# Redesigning a minibinder against THO complex subunit 7/Mft1

Target, THO complex subunit 7/Mft1 from Ostreococcus: MPPKTDNAPLVITTEEEEIIKQRIIEQTATLKPGQDYPLKRLVKTFFALMKALDAGADVDEAKETFLIELDTYEFNMLRYGTVVDAQRVQTLAYDDEEIELEQTTKRLKGQCKNLRSELAASERERAFREARDEAASACREYPTRAESEDANAQLERALAEAKIVLTGLDEKVAARKAKYALLLAVVDSLDTE

Starting binder, 63 residues: MFEEIFRIMVRIYDRAIDIYERSGGDDFLKIQAEALLDFIILFRRFLRKHGGIDPDDLDDPRR

Folding the sequences together gives this model.
């Protein structure tokens, strides 16, 4: 009879066996709602099988029950893995959308800055023309003020519209960041408990 | 009889580890994998007690 592959016996004492059993029970007691692994049931059916073997009765029935619970446990574990994969994909998609929104906000802020510059230049040009026309008004008549005010009013409306859009985008970005921060806080709370 | 059960338990453990790695270290899966390993150790002792089968000989499904 060849000796076993190691020199020290790998025999687990009755005390070690009880420690392992207690650790399994403690770990399964911390399962969260919606994490419906029947590990507790698997443990129960295993000990029922051990009891049947010691008694020498109903062994085949206890074995079949335990095998069914093994298959059920594996099925539920694979389903949980699918949920984990889907959550990861969704998180990556949210990160990409946030980047796109930030780039759009930056572009619109640049457009608002350019429109302000154009409005200021238009107002400065109008003031220069009005000063020149007042000096020359004794000579000719020119209907220029109403046309300049209409152009400035159009630029002011365009600026106001851009500010409204920008404010709405800033609110959407802030709301999404707050939702993401809350989601991360909930996940961290569940993981640390 | 018990060889089949042991192979199934080892398969389930291997799959739990694979899902754990794909999750990036999910704590729930870590707890499940640790419990499954403990369960396999306990079952191995049971096989020695009742079957006369050395669990180390169960690694190869072919004979």
């Amino acid at each position: 009879m060849p000796p076993k592959t190691d020199n020290a016996p790998l025999v687990i004492t009755t005390e070690e066996e009880e420690i392992i059993k207690q650790r399994i029970i403690e770990q399964t007691a911390t399962l969260k709602p919606g994490q419906d692994y029947p590990l507790k049931r698997l443990v129960k059916t295993f000990f029922a099988l051990m009891k049947a073997l010691d008694a020498g009765a109903d062994v085949d029935e206890a074995k079949e029950t335990f095998l069914i619970e093994l298959d059920t446990y594996e099925f539920n574990m694979l389903r949980y893995g699918t949920v984990v994969d889907a959550q990861r994909v969704q998180t990556l998609a949210y990160d990409d959308e946030e980047i796109e929104l930030e780039q759009t906000t930056k572009r619109l802020k640049g457009q608002c800055k350019n429109l302000r510059s154009e409005l200021a230049a238009s107002e400065r040009e109008r003031a220069f023309r009005e000063a020149r026309d007042e000096a020359a008004s004794a000579c000719r008549e020119y209907p220029t003020r109403a046309e300049s005010e209409d152009a400035n009013a159009q630029l002011e409306r365009a600026l106001a519209e851009a500010k409204i859009v920008l404010t709405g985008l800033d609110e959407k970005v802030a709301a999404r960041k707050a939702k993401y921060a809350l989601l991360l806080a909930v996940v961290d709370s569940l993981d640390t408990e | 009889m018990f060889e089949e059960i042991f192979r199934i338990m080892v398969r389930i453990y291997d799959r739990a580890i694979d899902i754990y790695e794909r999750s990036g270290g999910d704590d729930f899966l870590k707890i499940q994998a640790e419990a499954l390993l403990d369960f396999i150790i306990l079952f191995r002792r049971f096989l020695r007690k009742h079957g006369g089968i050395d669990p180390d000989d169960l690694d190869d499904p072919r004979r």

The site was mostly helical. Target Phe46, Met50, Leu53, Phe66, Leu70 and Met77 formed a nonpolar surface, bordered by charged residues such as Arg23, Glu74 and Asp85. The binder's first helix ran along the target from Lys63 to Asp85, and its second reached from target Tyr80 past Arg23 to Leu53.

Every effect on binding described here came from a computed assessment of modelled structures, not from an experiment. Each trial mutated the best binder so far, called the reference, and was compared with it.

## 1. Phe28Trp and Glu34Ile

Phe28Trp with Glu34Ile ranked about the same as the starting design, which remained the reference. Early in the second helix, binder Phe28 had nestled among target Leu31, Gln35, Tyr37 and Tyr80, whereas the bulkier tryptophan kept only Tyr80. Binder position 34 stayed marginal, grazing target Gln27 as glutamate and Arg23 as isoleucine.

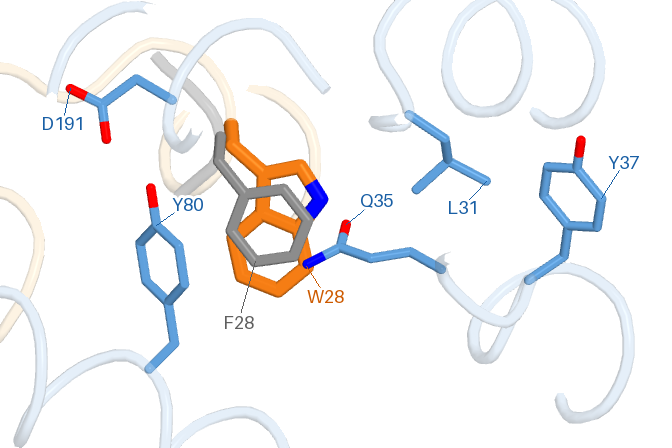
Phe28Trp, with the old side chain in gray, the new one in orange, and target residues including Leu31, Gln35, Tyr37 and Tyr80 in blue. Here and below, any dashes link polar atoms that lie close in one sampled model; a bond that most other predictions lack is treated as absent in the text.

## 2. Lys49Arg

Lys49Arg left the ranking essentially unchanged and was not kept. Late in the second helix, the lysine had only brushed target Asp54. Arginine reached target Leu10 and formed a salt bridge with Glu16, but binder Phe39 lost target Ile24. A new salt bridge therefore did not guarantee a predicted gain.

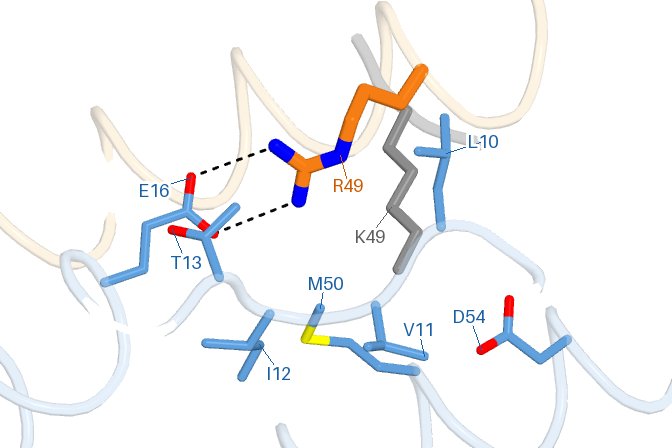
Lys49Arg with target Leu10, Glu16 and Asp54.

## 3. Phe46Asn

Phe46Asn ranked level with the reference and was set aside. Binder Phe46, in the second helix, had rested against target Met50 and Leu53. The smaller, polar asparagine met Met50 and the target's own Phe46 in a shifted pose. Binder Gln32 lost its hydrogen bond to target Tyr73, and binder Phe39 left target Ile24. The contacts did not explain why these losses were tolerated.

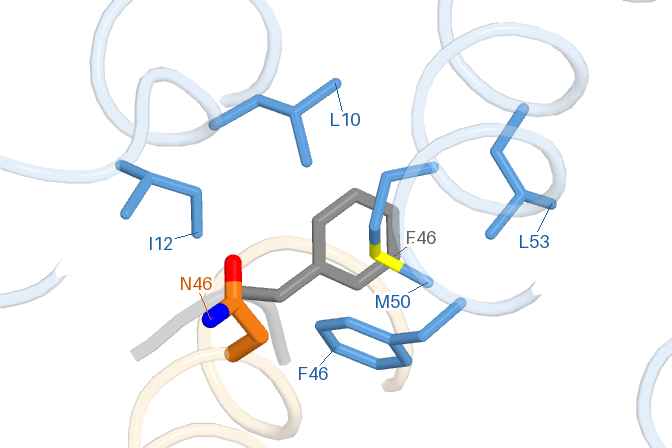
Binder Phe46Asn with target Phe46, Met50 and Leu53.

## 4. Phe28Trp

Phe28Trp alone made no appreciable difference, so the reference stood. Of the phenylalanine's target partners, tryptophan this time retained only Leu31, while binder Gln32 gained contact with target Met77. Together with trial 1, this suggested that the exact fit of the ring mattered little.

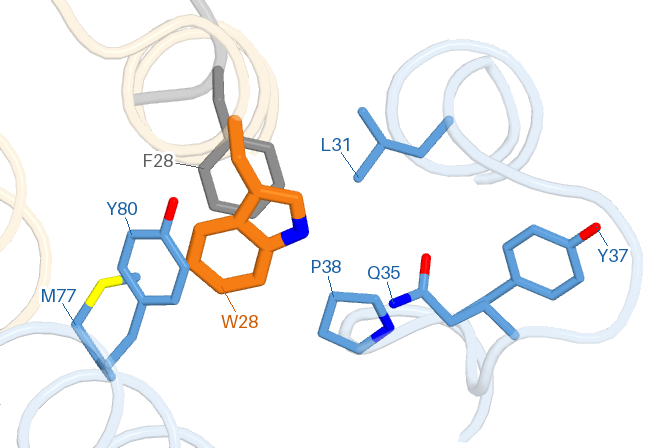
Phe28Trp among target Leu31, Gln35, Tyr37 and Tyr80.

## 5. Arg15Asp

Arg15Asp ranked about equal to the reference and was not adopted. In the first helix, binder Arg15 had formed a salt bridge with target Glu74 and leaned on Leu78. Aspartate kept the Leu78 contact but placed a negative charge near Glu74. Binder Phe39 and Leu42 also lost target Ile24 and Phe46, respectively. This salt bridge appeared dispensable.

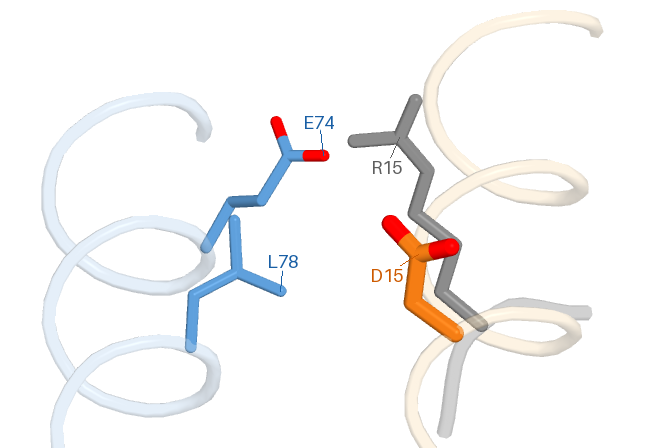
Arg15Asp beside target Glu74 and Leu78.

## 6. Asp26Phe and Phe46Tyr

The combination of Asp26Phe and Phe46Tyr ranked worse and was discarded. In the loop between the binder's helices, Asp26 had hydrogen-bonded to target Tyr80, but phenylalanine found no stable partner. Binder Tyr46 preserved the contacts with target Met50 and Leu53 and added hydrogen bonds to Glu17 and Lys21. Trading a polar loop contact for an unpartnered nonpolar ring may have outweighed those additions, although neither mutation was tested alone.

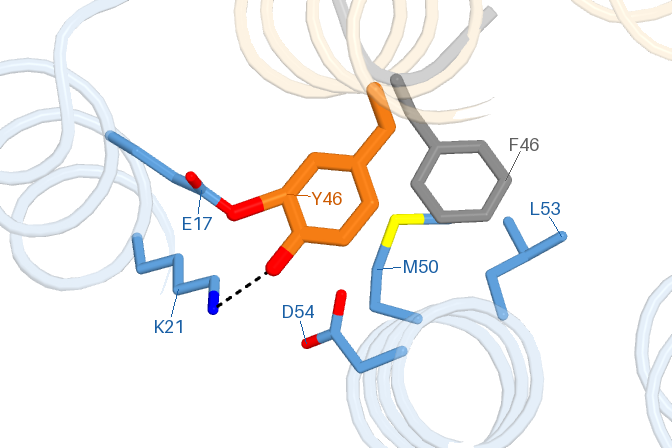
Phe46Tyr with target Glu17, Lys21, Met50 and Leu53.

## 7. Arg15Glu

Arg15Glu ranked better and became the new reference. Like aspartate, glutamate gave up the salt bridge, brought a like charge close to target Glu74 and stayed against target Leu78. The contacts did not account for the gain. Negative charge alone seemed insufficient, since aspartate had not helped; perhaps glutamate's extra methylene let it pack while positioning its carboxylate more comfortably.

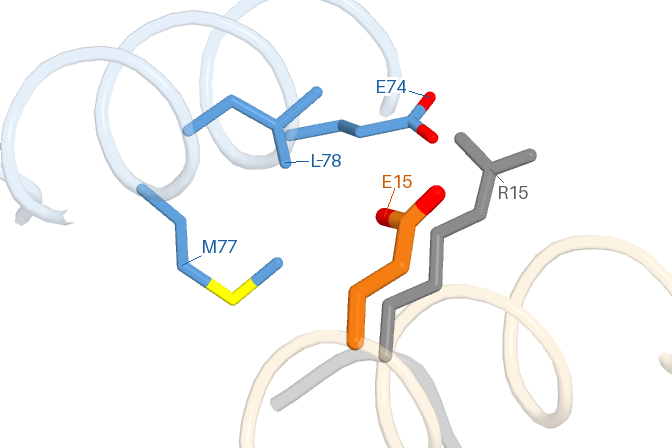
Arg15Glu beside target Glu74, Met77 and Leu78.

## 8. Phe2Ile and Leu29Ile

With Phe2Ile and Leu29Ile, the ranking hardly moved, and neither was retained. Each isoleucine kept its predecessor's target partner, Leu53 for binder position 2 and Tyr80 for position 29. Nearby packing rearranged, with target Phe66 gaining binder Met9 and losing binder Phe39. Both positions seemed to accept another nonpolar shape.

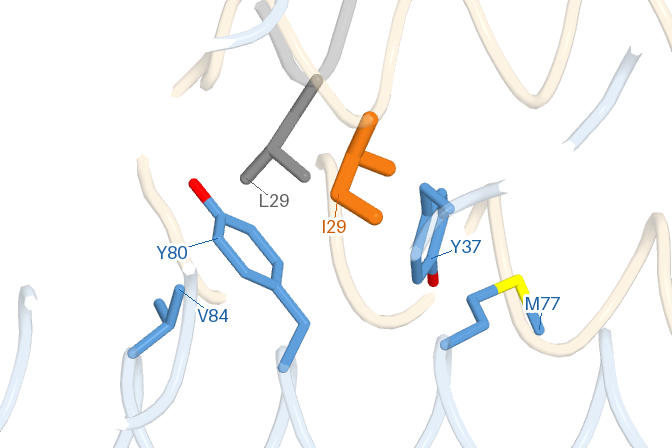
Leu29Ile with target Tyr37, Met77, Tyr80 and Val84.

## 9. Phe46Trp

Phe46Trp ranked on a par with the reference, which was kept. The binder's phenylalanine had touched target Phe46, Met50 and Leu53, and the larger indole held on to Met50 and Leu53. Binder Ile5 lost target Leu67, and binder Phe39 lost target Phe66. Extra ring surface brought no predicted benefit.

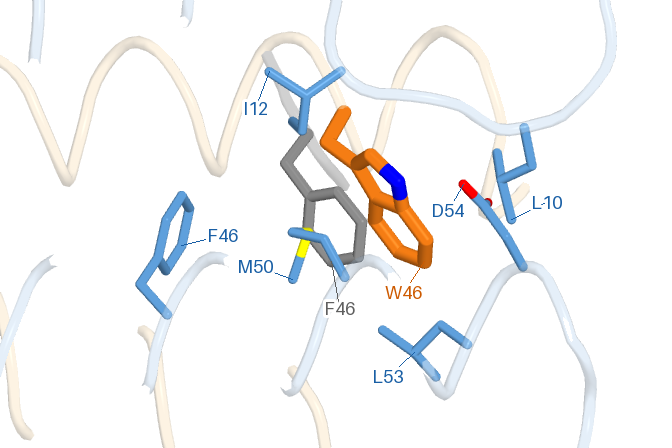
Binder Phe46Trp near target Phe46, Met50 and Leu53.

## 10. Arg11Phe

Arg11Phe ranked worse and was rejected. Binder Arg11, in the first helix, had formed a salt bridge with target Glu74, which phenylalanine scarcely reached. Binder Ile19 also lost target Leu78. The missing charge pair was a likely cause, especially as Arg11 may have eased repulsion between binder Glu15 and target Glu74.

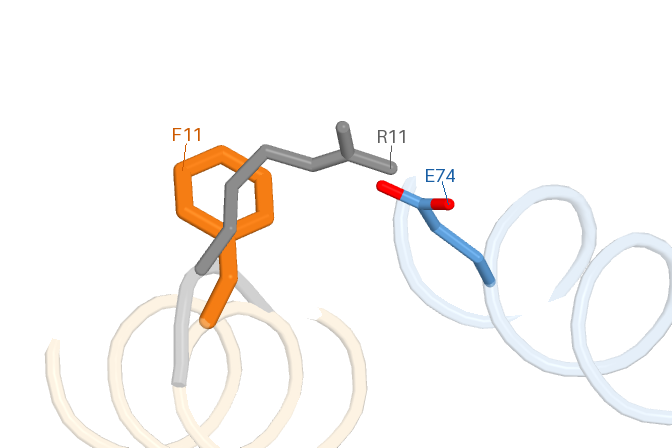
Arg11Phe opposite target Glu74.

## 11. Ile8Leu

Ile8Leu produced no real change in rank and was dropped. Either isomer lay against target Leu70 from the first helix. Other contacts were reshuffled, with binder Ile5 replacing Met1 against target Lys63, for example. The position of the side chain's branch appeared unimportant here.

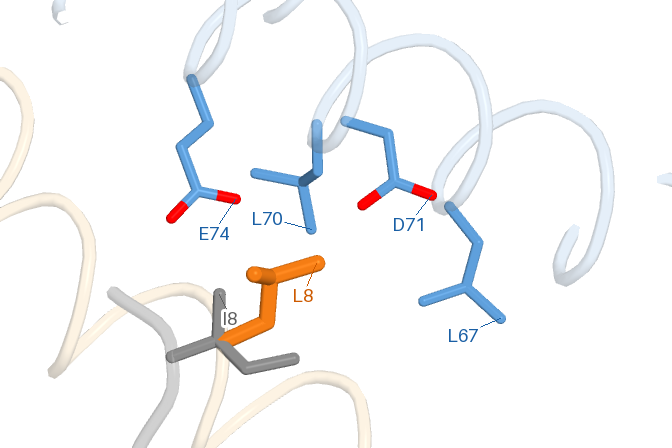
Ile8Leu with target Leu67, Leu70, Asp71 and Glu74.

## 12. Ala35Val and Lys49Arg

Together, Ala35Val and Lys49Arg ranked better, and both joined Glu15 in the reference. Midway along the second helix, binder Ala35 had only skimmed target Ile24, Gln27, Thr28 and Leu39; valine settled against Arg23 and Leu39. Binder Lys49 had grazed target Ile12 and Glu17, whereas arginine lay against Pro9. Among other changes, binder Phe28 gained a backbone hydrogen bond to target Gln27, while binder Phe43 lost target Phe46.

Valine plausibly filled space that alanine had left empty. Lys49Arg alone had been neutral in trial 2, but on an earlier reference and with different contacts, so the gain could be assigned only to the pair.

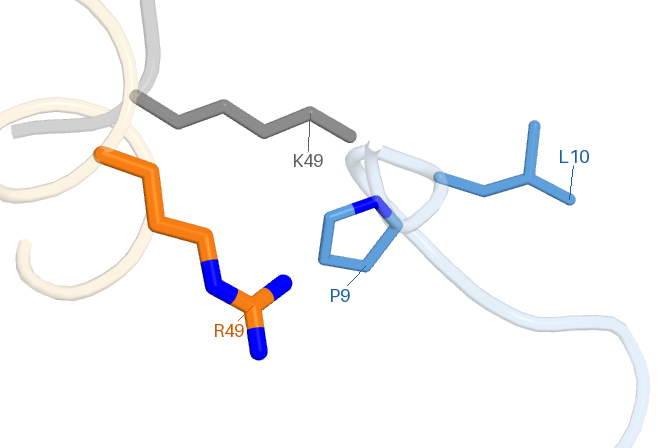
Lys49Arg near target Pro9 and Leu10, with the old binder superimposed on the new pose.

## 13. Met1Ser and Gln32Asn

Met1Ser with Gln32Asn roughly tied with the reference and was not carried forward. Binder Met1 had rested on target Lys63, which serine hardly reached. Binder Gln32 had hydrogen-bonded to target Tyr37 and Tyr73 and touched Met77. The shorter asparagine bonded to Tyr37 and Gln27, possibly an even exchange.

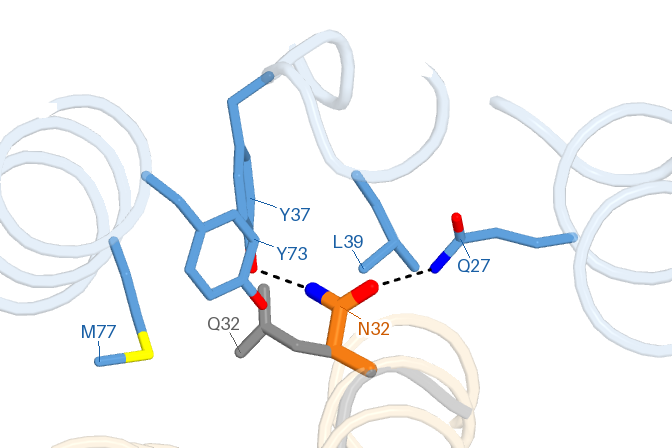
Gln32Asn among target Gln27, Tyr37, Tyr73 and Met77.

## 14. Glu34Arg and Arg45Ala

The design carrying Glu34Arg and Arg45Ala ranked worse, leaving the reference in place. Binder Glu34 had by now formed a salt bridge with target Arg23, and arginine replaced it with a close pair of positive charges. Binder Arg45 had paired with target Glu16 and hydrogen-bonded to the Val11 backbone. Alanine could do neither and instead touched target Ile12 and Glu17. The pose shifted, and binder Phe28 lost its hold on target Gln27. Lost charge complementarity along the second helix was a reasonable explanation, though each mutation's share was unknown.

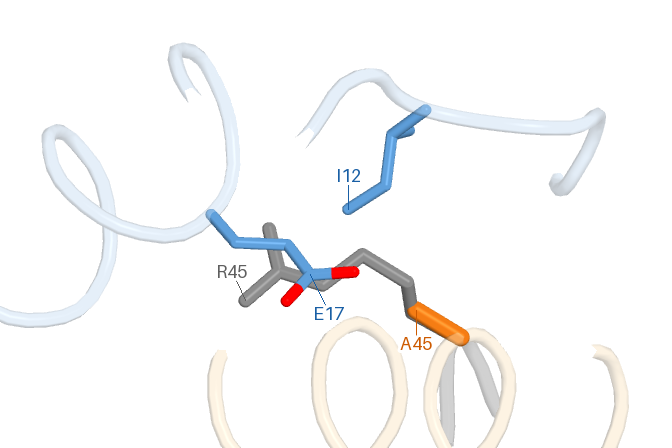
Arg45Ala near target Ile12 and Glu17, with the old binder superimposed on the new pose.

## 15. Phe46Trp

Phe46Trp, repeated on the updated reference, ranked worse and was not kept. Both rings contacted target Val11 and Leu53, but with tryptophan, binder Arg49 lost target Pro9 and binder Glu15 lost target Leu78. The larger ring may have disturbed the fit against the target's N-terminal loop. The same mutation had been neutral in trial 9, so its predicted effect depended on the surrounding design.

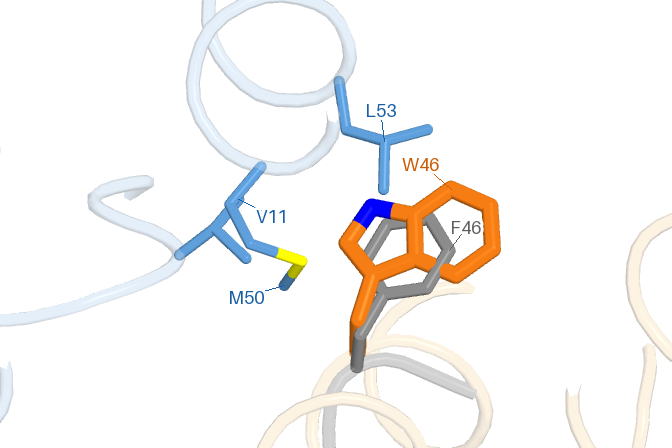
Phe46Trp with target Val11, Met50 and Leu53.

## The resulting design and the target's preferences

The best design came from trial 12 and carried Arg15Glu, Ala35Val and Lys49Arg. It ranked far better than the start, and its interface was predicted with confidence.

Final binder: MFEEIFRIMVRIYDEAIDIYERSGGDDFLKIQAEVLLDFIILFRRFLRRHGGIDPDDLDDPRR

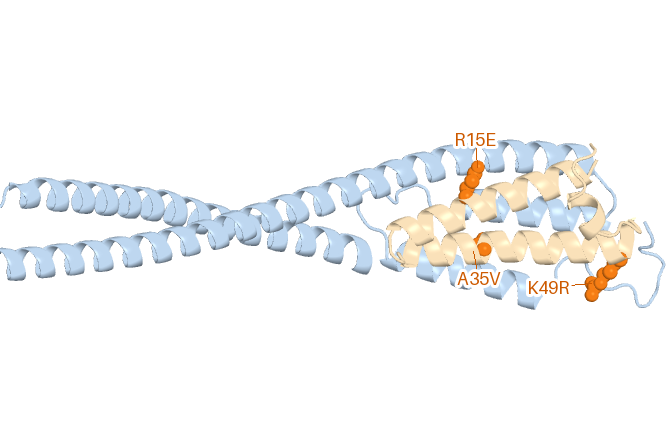
The whole final complex, with the target in pale blue, the binder in pale orange, and the Arg15Glu, Ala35Val and Lys49Arg side chains as orange spheres.

The predictions favored a nonpolar core, with binder Ile5, Ile8, Met9, Ile12, Ala16 and Ile19 along the target helix bearing Phe66, Leu70 and Met77, and binder Phe39, Leu42 and Phe43 around target Phe46 and Met50. Most of these were never mutated, so their roles were inferred from contacts. Binder positions 2, 8, 28 and 29 tolerated other hydrophobic side chains, and position 32 a shorter amide. Valine at 35 and arginine at 49 were favored as a pair.

Around that core, the models favored keeping complementary charges: binder Arg11 against target Glu74, and binder Glu34 and Arg45, tested only together, against target Arg23 and Glu16. Binder position 15 was the exception, preferring glutamate despite the nearby target acid. The predictions argued against an aromatic ring in place of binder Arg11, against removing the salt bridges at 34 and 45 together, against combining Phe26 with Tyr46, and against tryptophan at 46 once Val35 and Arg49 were present.